User: Which surface of the large ribosomal subunit protein bL21 does this nanobody cover?

Target: MYAVVRSGTRSYRVEEGATITVDRRAGDAGETVILDQVLLFADGVRVRAGTPFVTDAIVTAQIVGHGRGPKIRVFKYKNKTRSRKTRGHRQDETTLRITKIEA

Starting nanobody: EVQVVESGGGLVQPGGSLRLSCAASGFTSDPIESIVGWYRQAPGNQHERVAIIKGDGSTYYPDSVKGRFTISRDNAKNTGYLQMNSLKSEDTAVYYCATGKKWYNEWYLLYWGQGTQVTVSS

Computed backbone of the complex, before any changes:
Amino acid sequence: MYAVVRSGTRSYRVEEGATITVDRRAGDAGETVILDQVLLFADGVRVRAGTPFVTDAIVTAQIVGHGRGPKIRVFKYKNKTRSRKTRGHRQDETTLRITKIEA
Amino acid sequence: EVQVVESGGGLVQPGGSLRLSCAASGFTSDPIESIVGWYRQAPGNQHERVAIIKGDGSTYYPDSVKGRFTISRDNAKNTGYLQMNSLKSEDTAVYYCATGKKWYNEWYLLYWGQGTQVTVSS
Repeated sequence: MYAVVRSGTRSYRVEEGATITVDRRAGDAGETVILDQVLLFADGVRVRAGTPFVTDAIVTAQIVGHGRGPKIRVFKYKNKTRSRKTRGHRQDETTLRITKIEA
Repeated sequence: EVQVVESGGGLVQPGGSLRLSCAASGFTSDPIESIVGWYRQAPGNQHERVAIIKGDGSTYYPDSVKGRFTISRDNAKNTGYLQMNSLKSEDTAVYYCATGKKWYNEWYLLYWGQGTQVTVSS
């Protein structure tokens, strides 16, 4: 069983228990996020495609944590910043664990 | 300070009904961007989604409760409700209310109540 869910500007193929990395989200680690933009749902027998979303399909995730993605070797600050700016070539990211897929 | 308080739990016979209430205070959001969810946990089980209502009135239920449970809300009172009909022994659990909001195009369940016990027993 899997779903394709839109989160932000990207789509992800997910199964229960999987983790995905998305652009930074506002919540804290441990919080529950409802991903209701389900483009496709497959239960092992049938595939349901949305127009644009599959009716009654819902994907539930939990925030694992936040971080920064890979970057093309931009300086990293280790110290407390004293008005310095970090020029990032990477996006802030959130790791989500998919806890439930329902349709 | 945000508070979410469930009420309405209790002991009921199979086939009976209960109505749970979820009062939220200290949290305000545009009603169209608010979400209320009910979850339950029986001993030895993980949390199970029971019902969700989004700001546009859309509702979601698992098959185990479809047709028996109805989620609703009163935005003026900042209160959510779960009407539970045709209760079965397998509905015995602690029921938790969660409230939150939409951020961009995703919904966040931010505040959780302490839970209210529902026991369905002869």

Reply: It covers the strand from Glu31 to Leu35, which CDR3 pairs with through backbone hydrogen bonds, plus neighboring strands and loops. All structures and effects here come from comparing computed predictions, not from measurement. Numbering is sequential along each chain. Swaps are always in the binder, and residues written like Glu31 are the target's unless marked otherwise. Each trial is compared with the reference, the best design so far.

User: What does tyrosine 60 to asparagine do?

Reply: This CDR2 tyrosine rests on Asp56 and Ile58. The swap is predicted to stabilize the complex greatly and enters the reference. Asparagine keeps only Ile58, while binder Asn105 gains a hydrogen bond to Gly8's backbone. A smaller residue may let the binder settle better.

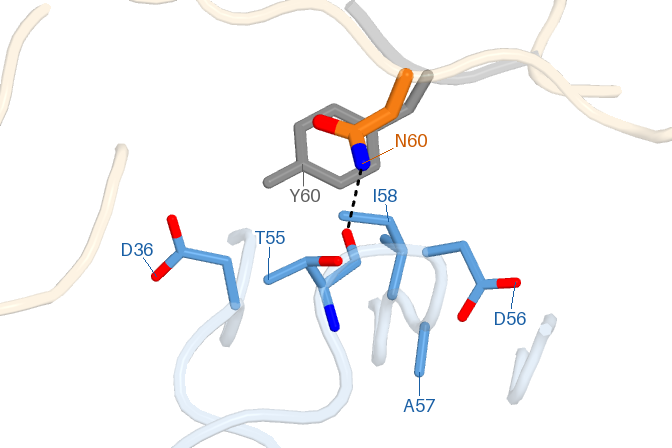
Tyrosine 60 (old, gray) to asparagine (new, orange), near Asp56 and Ile58 (target, blue). Only one of the repeated predictions is pictured each time, with dashes for its possible hydrogen bonds; a bond that most other predictions lack is treated as absent in the text.

User: And asparagine 60 to glycine, tryptophan 107 to tyrosine and leucine 110 to arginine?

Reply: Asparagine touches Ile58, tryptophan lies against Ile34 and hydrogen-bonds to Asp36, and leucine grazes Glu31. Together the swaps are predicted to destabilize the complex severely. Arginine forms a salt bridge with Glu31, apparently too little to offset losing the Ile58 contact and Asp36 bond.

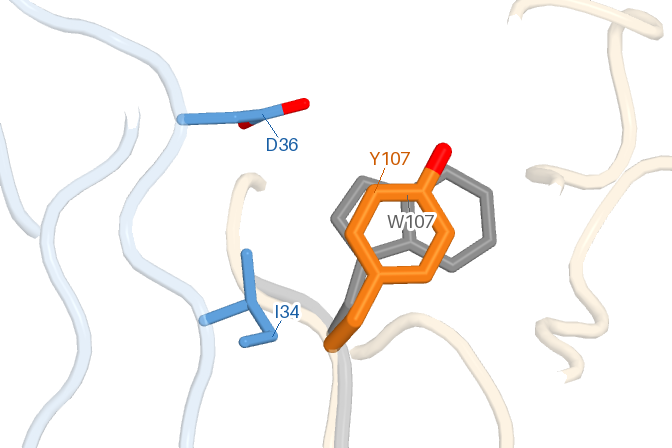
Tryptophan 107 to tyrosine, beside Ile34 and Asp36.

User: What about asparagine 60 to glutamine, tyrosine 104 to lysine and glutamate 106 to proline?

Reply: Asparagine meets Ile58, tyrosine meets Arg25, and glutamate bonds with Ser7 and Arg25. Strong destabilization is predicted. Glutamine reaches Thr55's backbone, but lysine finds no steady partner, and proline loses glutamate's hydrogen bond and salt bridge, plausibly part of the cost.

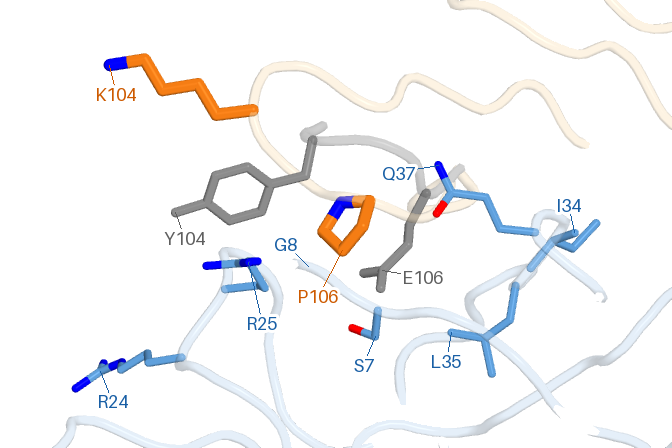
Glutamate 106 to proline and tyrosine 104 to lysine, near Ser7 and Arg25.

User: Tryptophan 103 to alanine?

Reply: The ring leans on Ala26. Predicted stability is essentially unchanged, so the reference stays. Alanine loses that contact, but binder Tyr104 picks up Ala26, perhaps compensating.

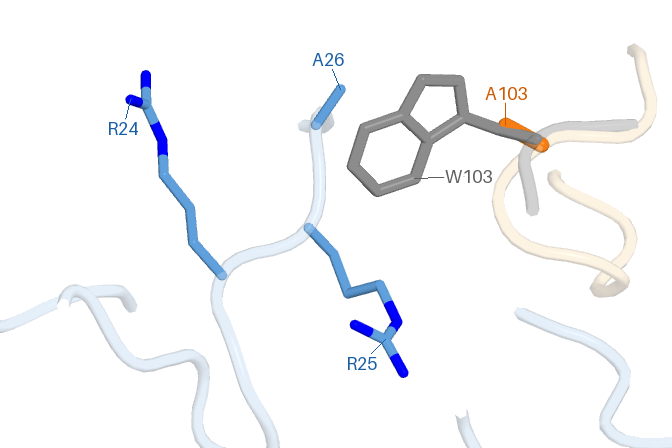
Tryptophan 103 to alanine, near Arg25 and Ala26.

User: What does tryptophan 107 to tyrosine do alone?

Reply: Tryptophan contacts Ile34 and Asp36, and replacing it is predicted to destabilize the complex. Tyrosine preserves the backbone pairing and packing with Ile34. The Asp36 hydrogen bond disappears, as does binder Asn105's bond to Gly8, and the combined loss may matter.

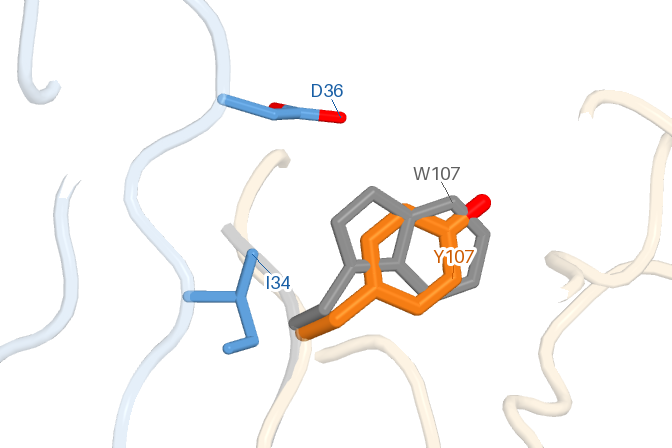
Tryptophan 107 to tyrosine, with Ile34 and Asp36.

User: Lysine 54 to glutamate, tryptophan 107 to arginine and leucine 110 to lysine?

Reply: Lysine 54 and the tryptophan both hold Asp36, while leucine brushes Glu31. This trial is predicted to destabilize the complex greatly. No reliable arrangement emerges, so repulsion between the new glutamate and Asp36 is only a guess.

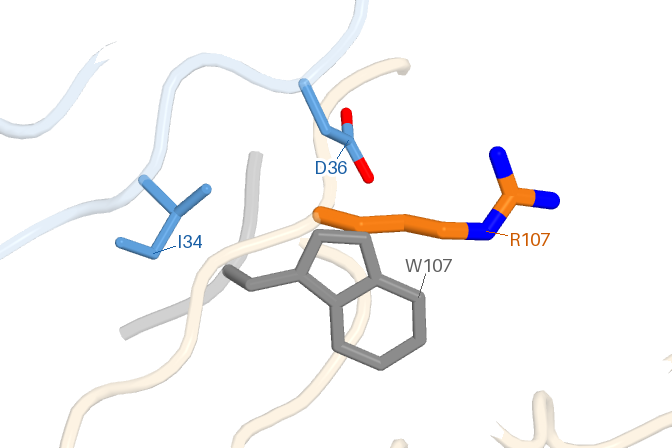
Tryptophan 107 to arginine, with Ile34 and Asp36.

User: How about aspartate 30 to glycine, glutamate 106 to tryptophan and leucine 110 to lysine?

Reply: Aspartate, in CDR1, has no lasting contact, glutamate engages Ser7, Arg25 and Leu35, and leucine skims Glu31. The set is predicted to stabilize the complex and becomes the reference. Tryptophan spreads across Val22, Arg25, Val33, Leu35, Thr94 and Leu96, while lysine makes a salt bridge with Glu31. Either nonpolar burial or charge pairing could help.

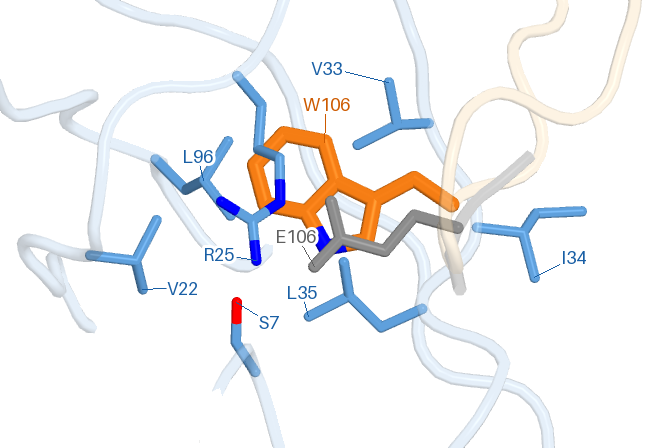
Glutamate 106 to tryptophan, among Val22, Arg25, Val33 and Leu35.

User: Leucine 109 to isoleucine?

Reply: Leucine pairs with Thr32's backbone and sits against Thr32 and Ile34. The swap is predicted to destabilize the complex. Isoleucine keeps Thr32 but misses Ile34, probably because it branches closer to the backbone.

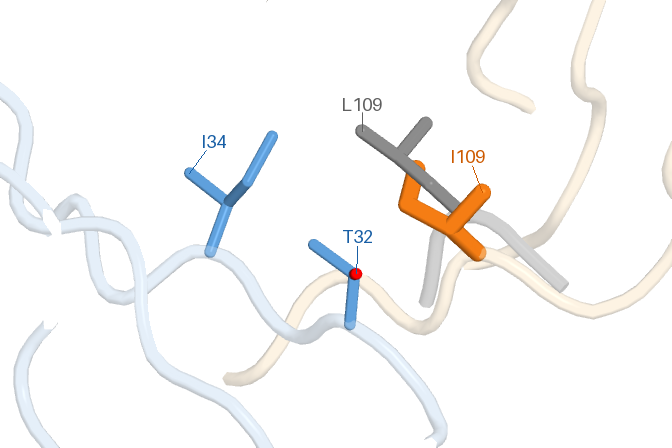
Leucine 109 to isoleucine, beside Thr32 and Ile34.

User: Tryptophan 106 to tyrosine, tryptophan 107 to methionine and leucine 109 to methionine?

Reply: These positions line the strand from Thr32 onward and reach Asp36. A large destabilization is predicted. Tyrosine retains only Val22, Val33 and Leu35, position 107 loses its Asp36 hydrogen bond, and position 109 loses its packing. Binder Lys54's salt bridge also goes. The backbone pairing survives, suggesting it is insufficient alone.

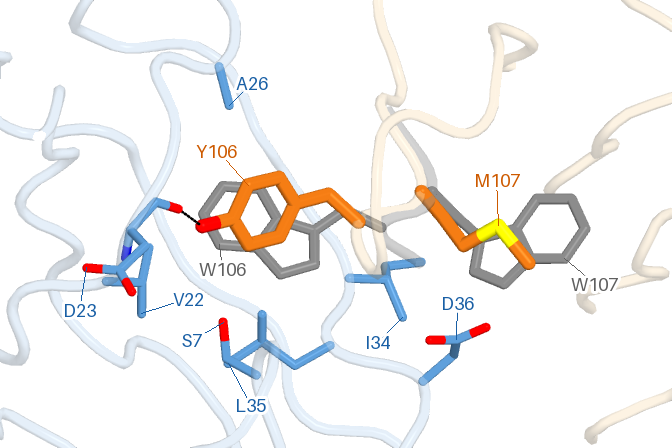
Tryptophan 106 to tyrosine and tryptophan 107 to methionine, near Val22, Ile34 and Asp36.

User: What of serine 29 to leucine, asparagine 105 to threonine and tryptophan 106 to glutamate?

Reply: Serine has no regular partner, asparagine touches Gln37, and tryptophan covers the patch around Val33. These swaps are predicted to stabilize the complex and are carried forward. Leucine makes no steady contact, threonine packs against Gly8 and Gln37 and bonds to Gly8's backbone, and glutamate restores the Ser7 and Arg25 bonds. This polar network may outweigh the lost bulk, though no swap is isolated.

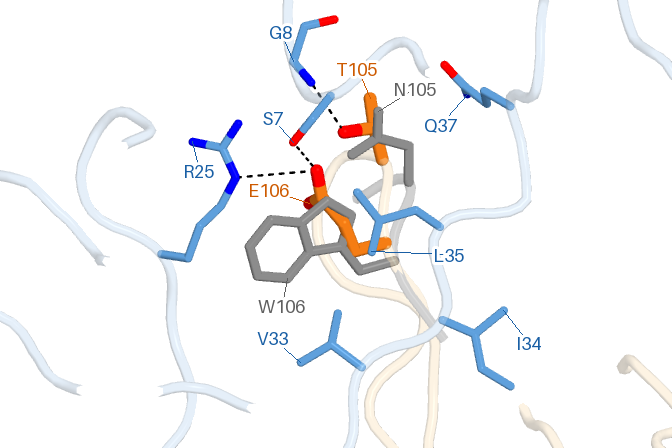
Tryptophan 106 to glutamate and asparagine 105 to threonine, near Ser7, Gly8 and Arg25.

User: Isoleucine 35 to leucine, tyrosine 104 to arginine and leucine 109 to phenylalanine?

Reply: Isoleucine scarcely reaches Ile34, tyrosine lies on Gly8 and Arg25, and leucine spans Thr32 and Ile34. The combination is predicted to destabilize the complex sharply. Positions 35 and 109 keep their contacts, but arginine makes none consistently, and binder Thr105 releases Gly8. Arg25 may repel the added positive charge.

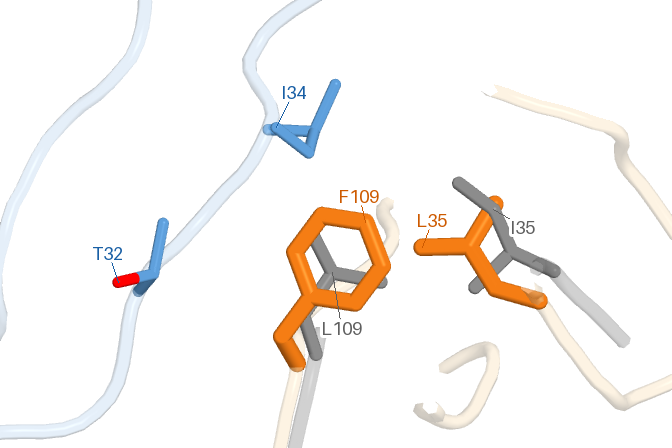
Leucine 109 to phenylalanine and isoleucine 35 to leucine, near Thr32 and Ile34.

User: And glutamate 106 to proline by itself?

Reply: Glutamate hydrogen-bonds to Ser7 and pairs with Arg25's charge. The predicted destabilization is large. Proline touches Arg25 and Val33 through Leu35 but makes neither bond. It probably lacks tryptophan's compensating surface and may distort the loop.

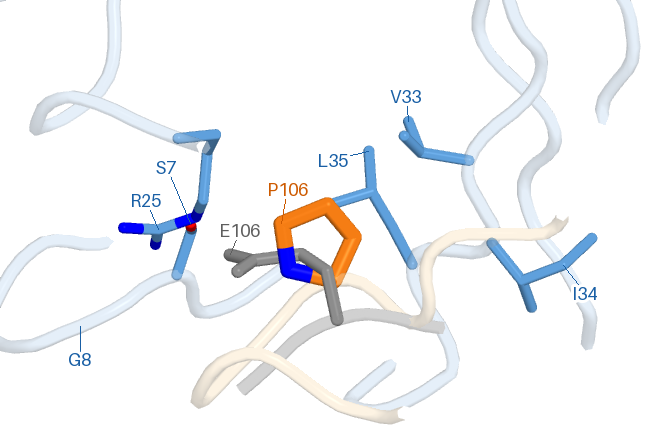
Glutamate 106 to proline, near Ser7, Arg25 and Leu35.

User: Asparagine 60 to tyrosine, tyrosine 104 to tryptophan and threonine 105 to serine?

Reply: Asparagine contacts Ile58, tyrosine Gly8 and Arg25, and threonine Gly8 and Gln37. This trial is predicted to destabilize the complex. Position 60 regains Asp56, tryptophan finds no steady hold, and serine keeps only the Gly8 hydrogen bond. Lost packing and renewed bulk at 60 may both contribute.

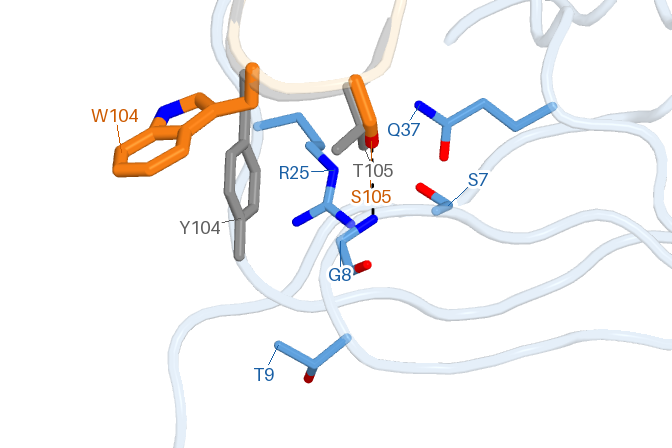
Threonine 105 to serine and tyrosine 104 to tryptophan, near Gly8, Arg25 and Gln37.

User: What about tyrosine 104 to phenylalanine, tryptophan 107 to aspartate and tyrosine 108 to leucine?

Reply: The first meets Gly8 and Arg25, the second Ile34 and Asp36, and the third Ala26, Gly27, Val33 and Ile63. The swaps are predicted to destabilize the complex heavily. Phenylalanine preserves its contacts, so likelier causes are aspartate's negative charge beside Asp36 and leucine's loose fit.

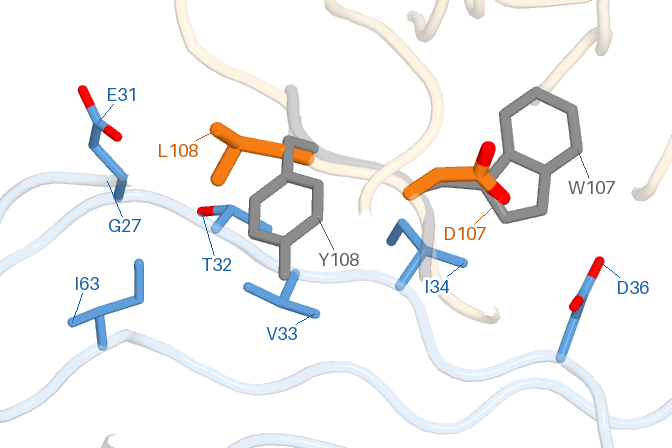
Tyrosine 108 to leucine and tryptophan 107 to aspartate, near Val33, Asp36 and Ile63.

User: How does tryptophan 107 to tyrosine fare in this reference?

Reply: Here tryptophan bonds to Ile34's backbone and to Asp36. Predicted stability hardly moves, and tryptophan stays. Tyrosine keeps the backbone bond and packs against both residues, perhaps offsetting the lost Asp36 bond. Unlike before, position 105 retains its Gly8 bond.

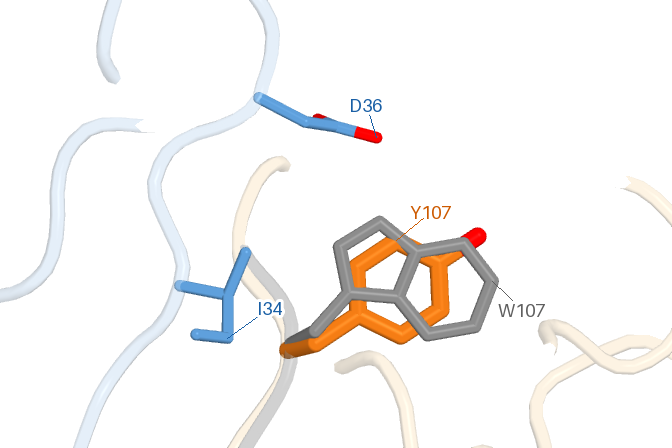
Tryptophan 107 to tyrosine, next to Ile34 and Asp36.

User: Isoleucine 35 to alanine, lysine 54 to asparagine and glutamate 106 to aspartate?

Reply: Isoleucine grazes Ile34, while lysine and glutamate form salt bridges with Asp36 and Arg25, respectively. Severe destabilization is predicted, with no dependable placement to show contacts. Removing one charge and shortening the other's reach could compromise both bridges.

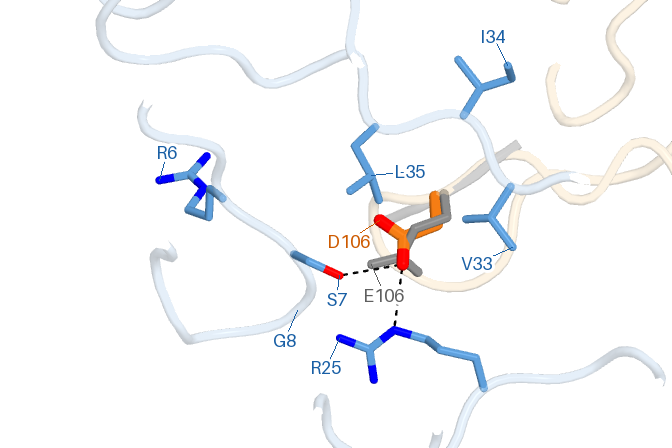
Glutamate 106 to aspartate, with Ser7 and Arg25.

User: Tryptophan 103 to arginine, tryptophan 107 to phenylalanine and leucine 109 to isoleucine?

Reply: The first touches Ala26, the second Ile34 and Asp36, and the third Thr32 and Ile34. Together the swaps are predicted to destabilize the complex. Arginine keeps Ala26, but phenylalanine's ring cannot hydrogen-bond to Asp36 and isoleucine again misses Ile34, both possible costs.

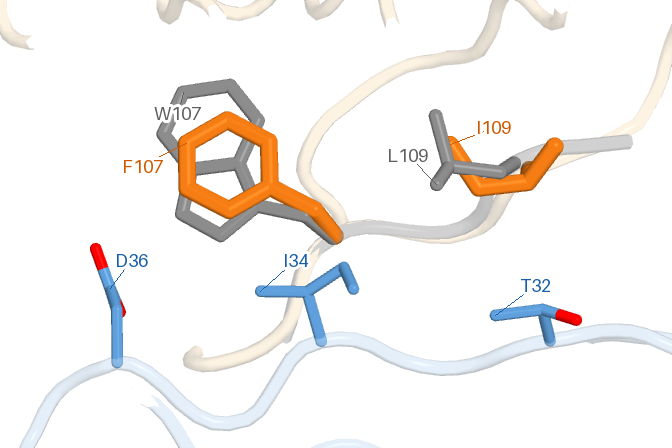
Tryptophan 107 to phenylalanine and leucine 109 to isoleucine, near Thr32, Ile34 and Asp36.

User: Which design ranks highest overall?

Reply: The one with binder Leu29, Gly30, Asn60, Thr105 and Lys110. Its interface is confidently modelled, and its complex is predicted to be far more stable than the starting one.

Its sequence: EVQVVESGGGLVQPGGSLRLSCAASGFTLGPIESIVGWYRQAPGNQHERVAIIKGDGSTNYPDSVKGRFTISRDNAKNTGYLQMNSLKSEDTAVYYCATGKKWYTEWYLKYWGQGTQVTVSS

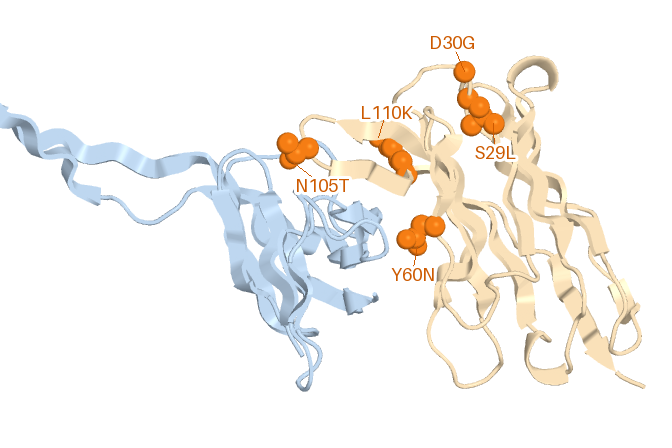
The whole final complex, target pale blue and binder pale orange, with side chains differing from the start as orange spheres.

User: So what does this target want from a binder?

Reply: The predictions favor a CDR3 whose positions 107 and 109 pair with the backbone of Ile34 and Thr32. They prefer tryptophan at 107, with tyrosine sometimes tolerated, and leucine at 109. Glutamate at 106 suits Ser7 and Arg25, though tryptophan offers a nonpolar alternative, and asparagine outranks tyrosine at 60.

Combined swaps suggest, less firmly, tyrosines at 104 and 108, threonine at 105, and lysines at 54 and 110 facing Asp36 and Glu31. Position 103 can do without its ring. The predictions argue against proline at 106 and isoleucine at 109, and probably against positive charge at 104 or negative charge beside Asp36.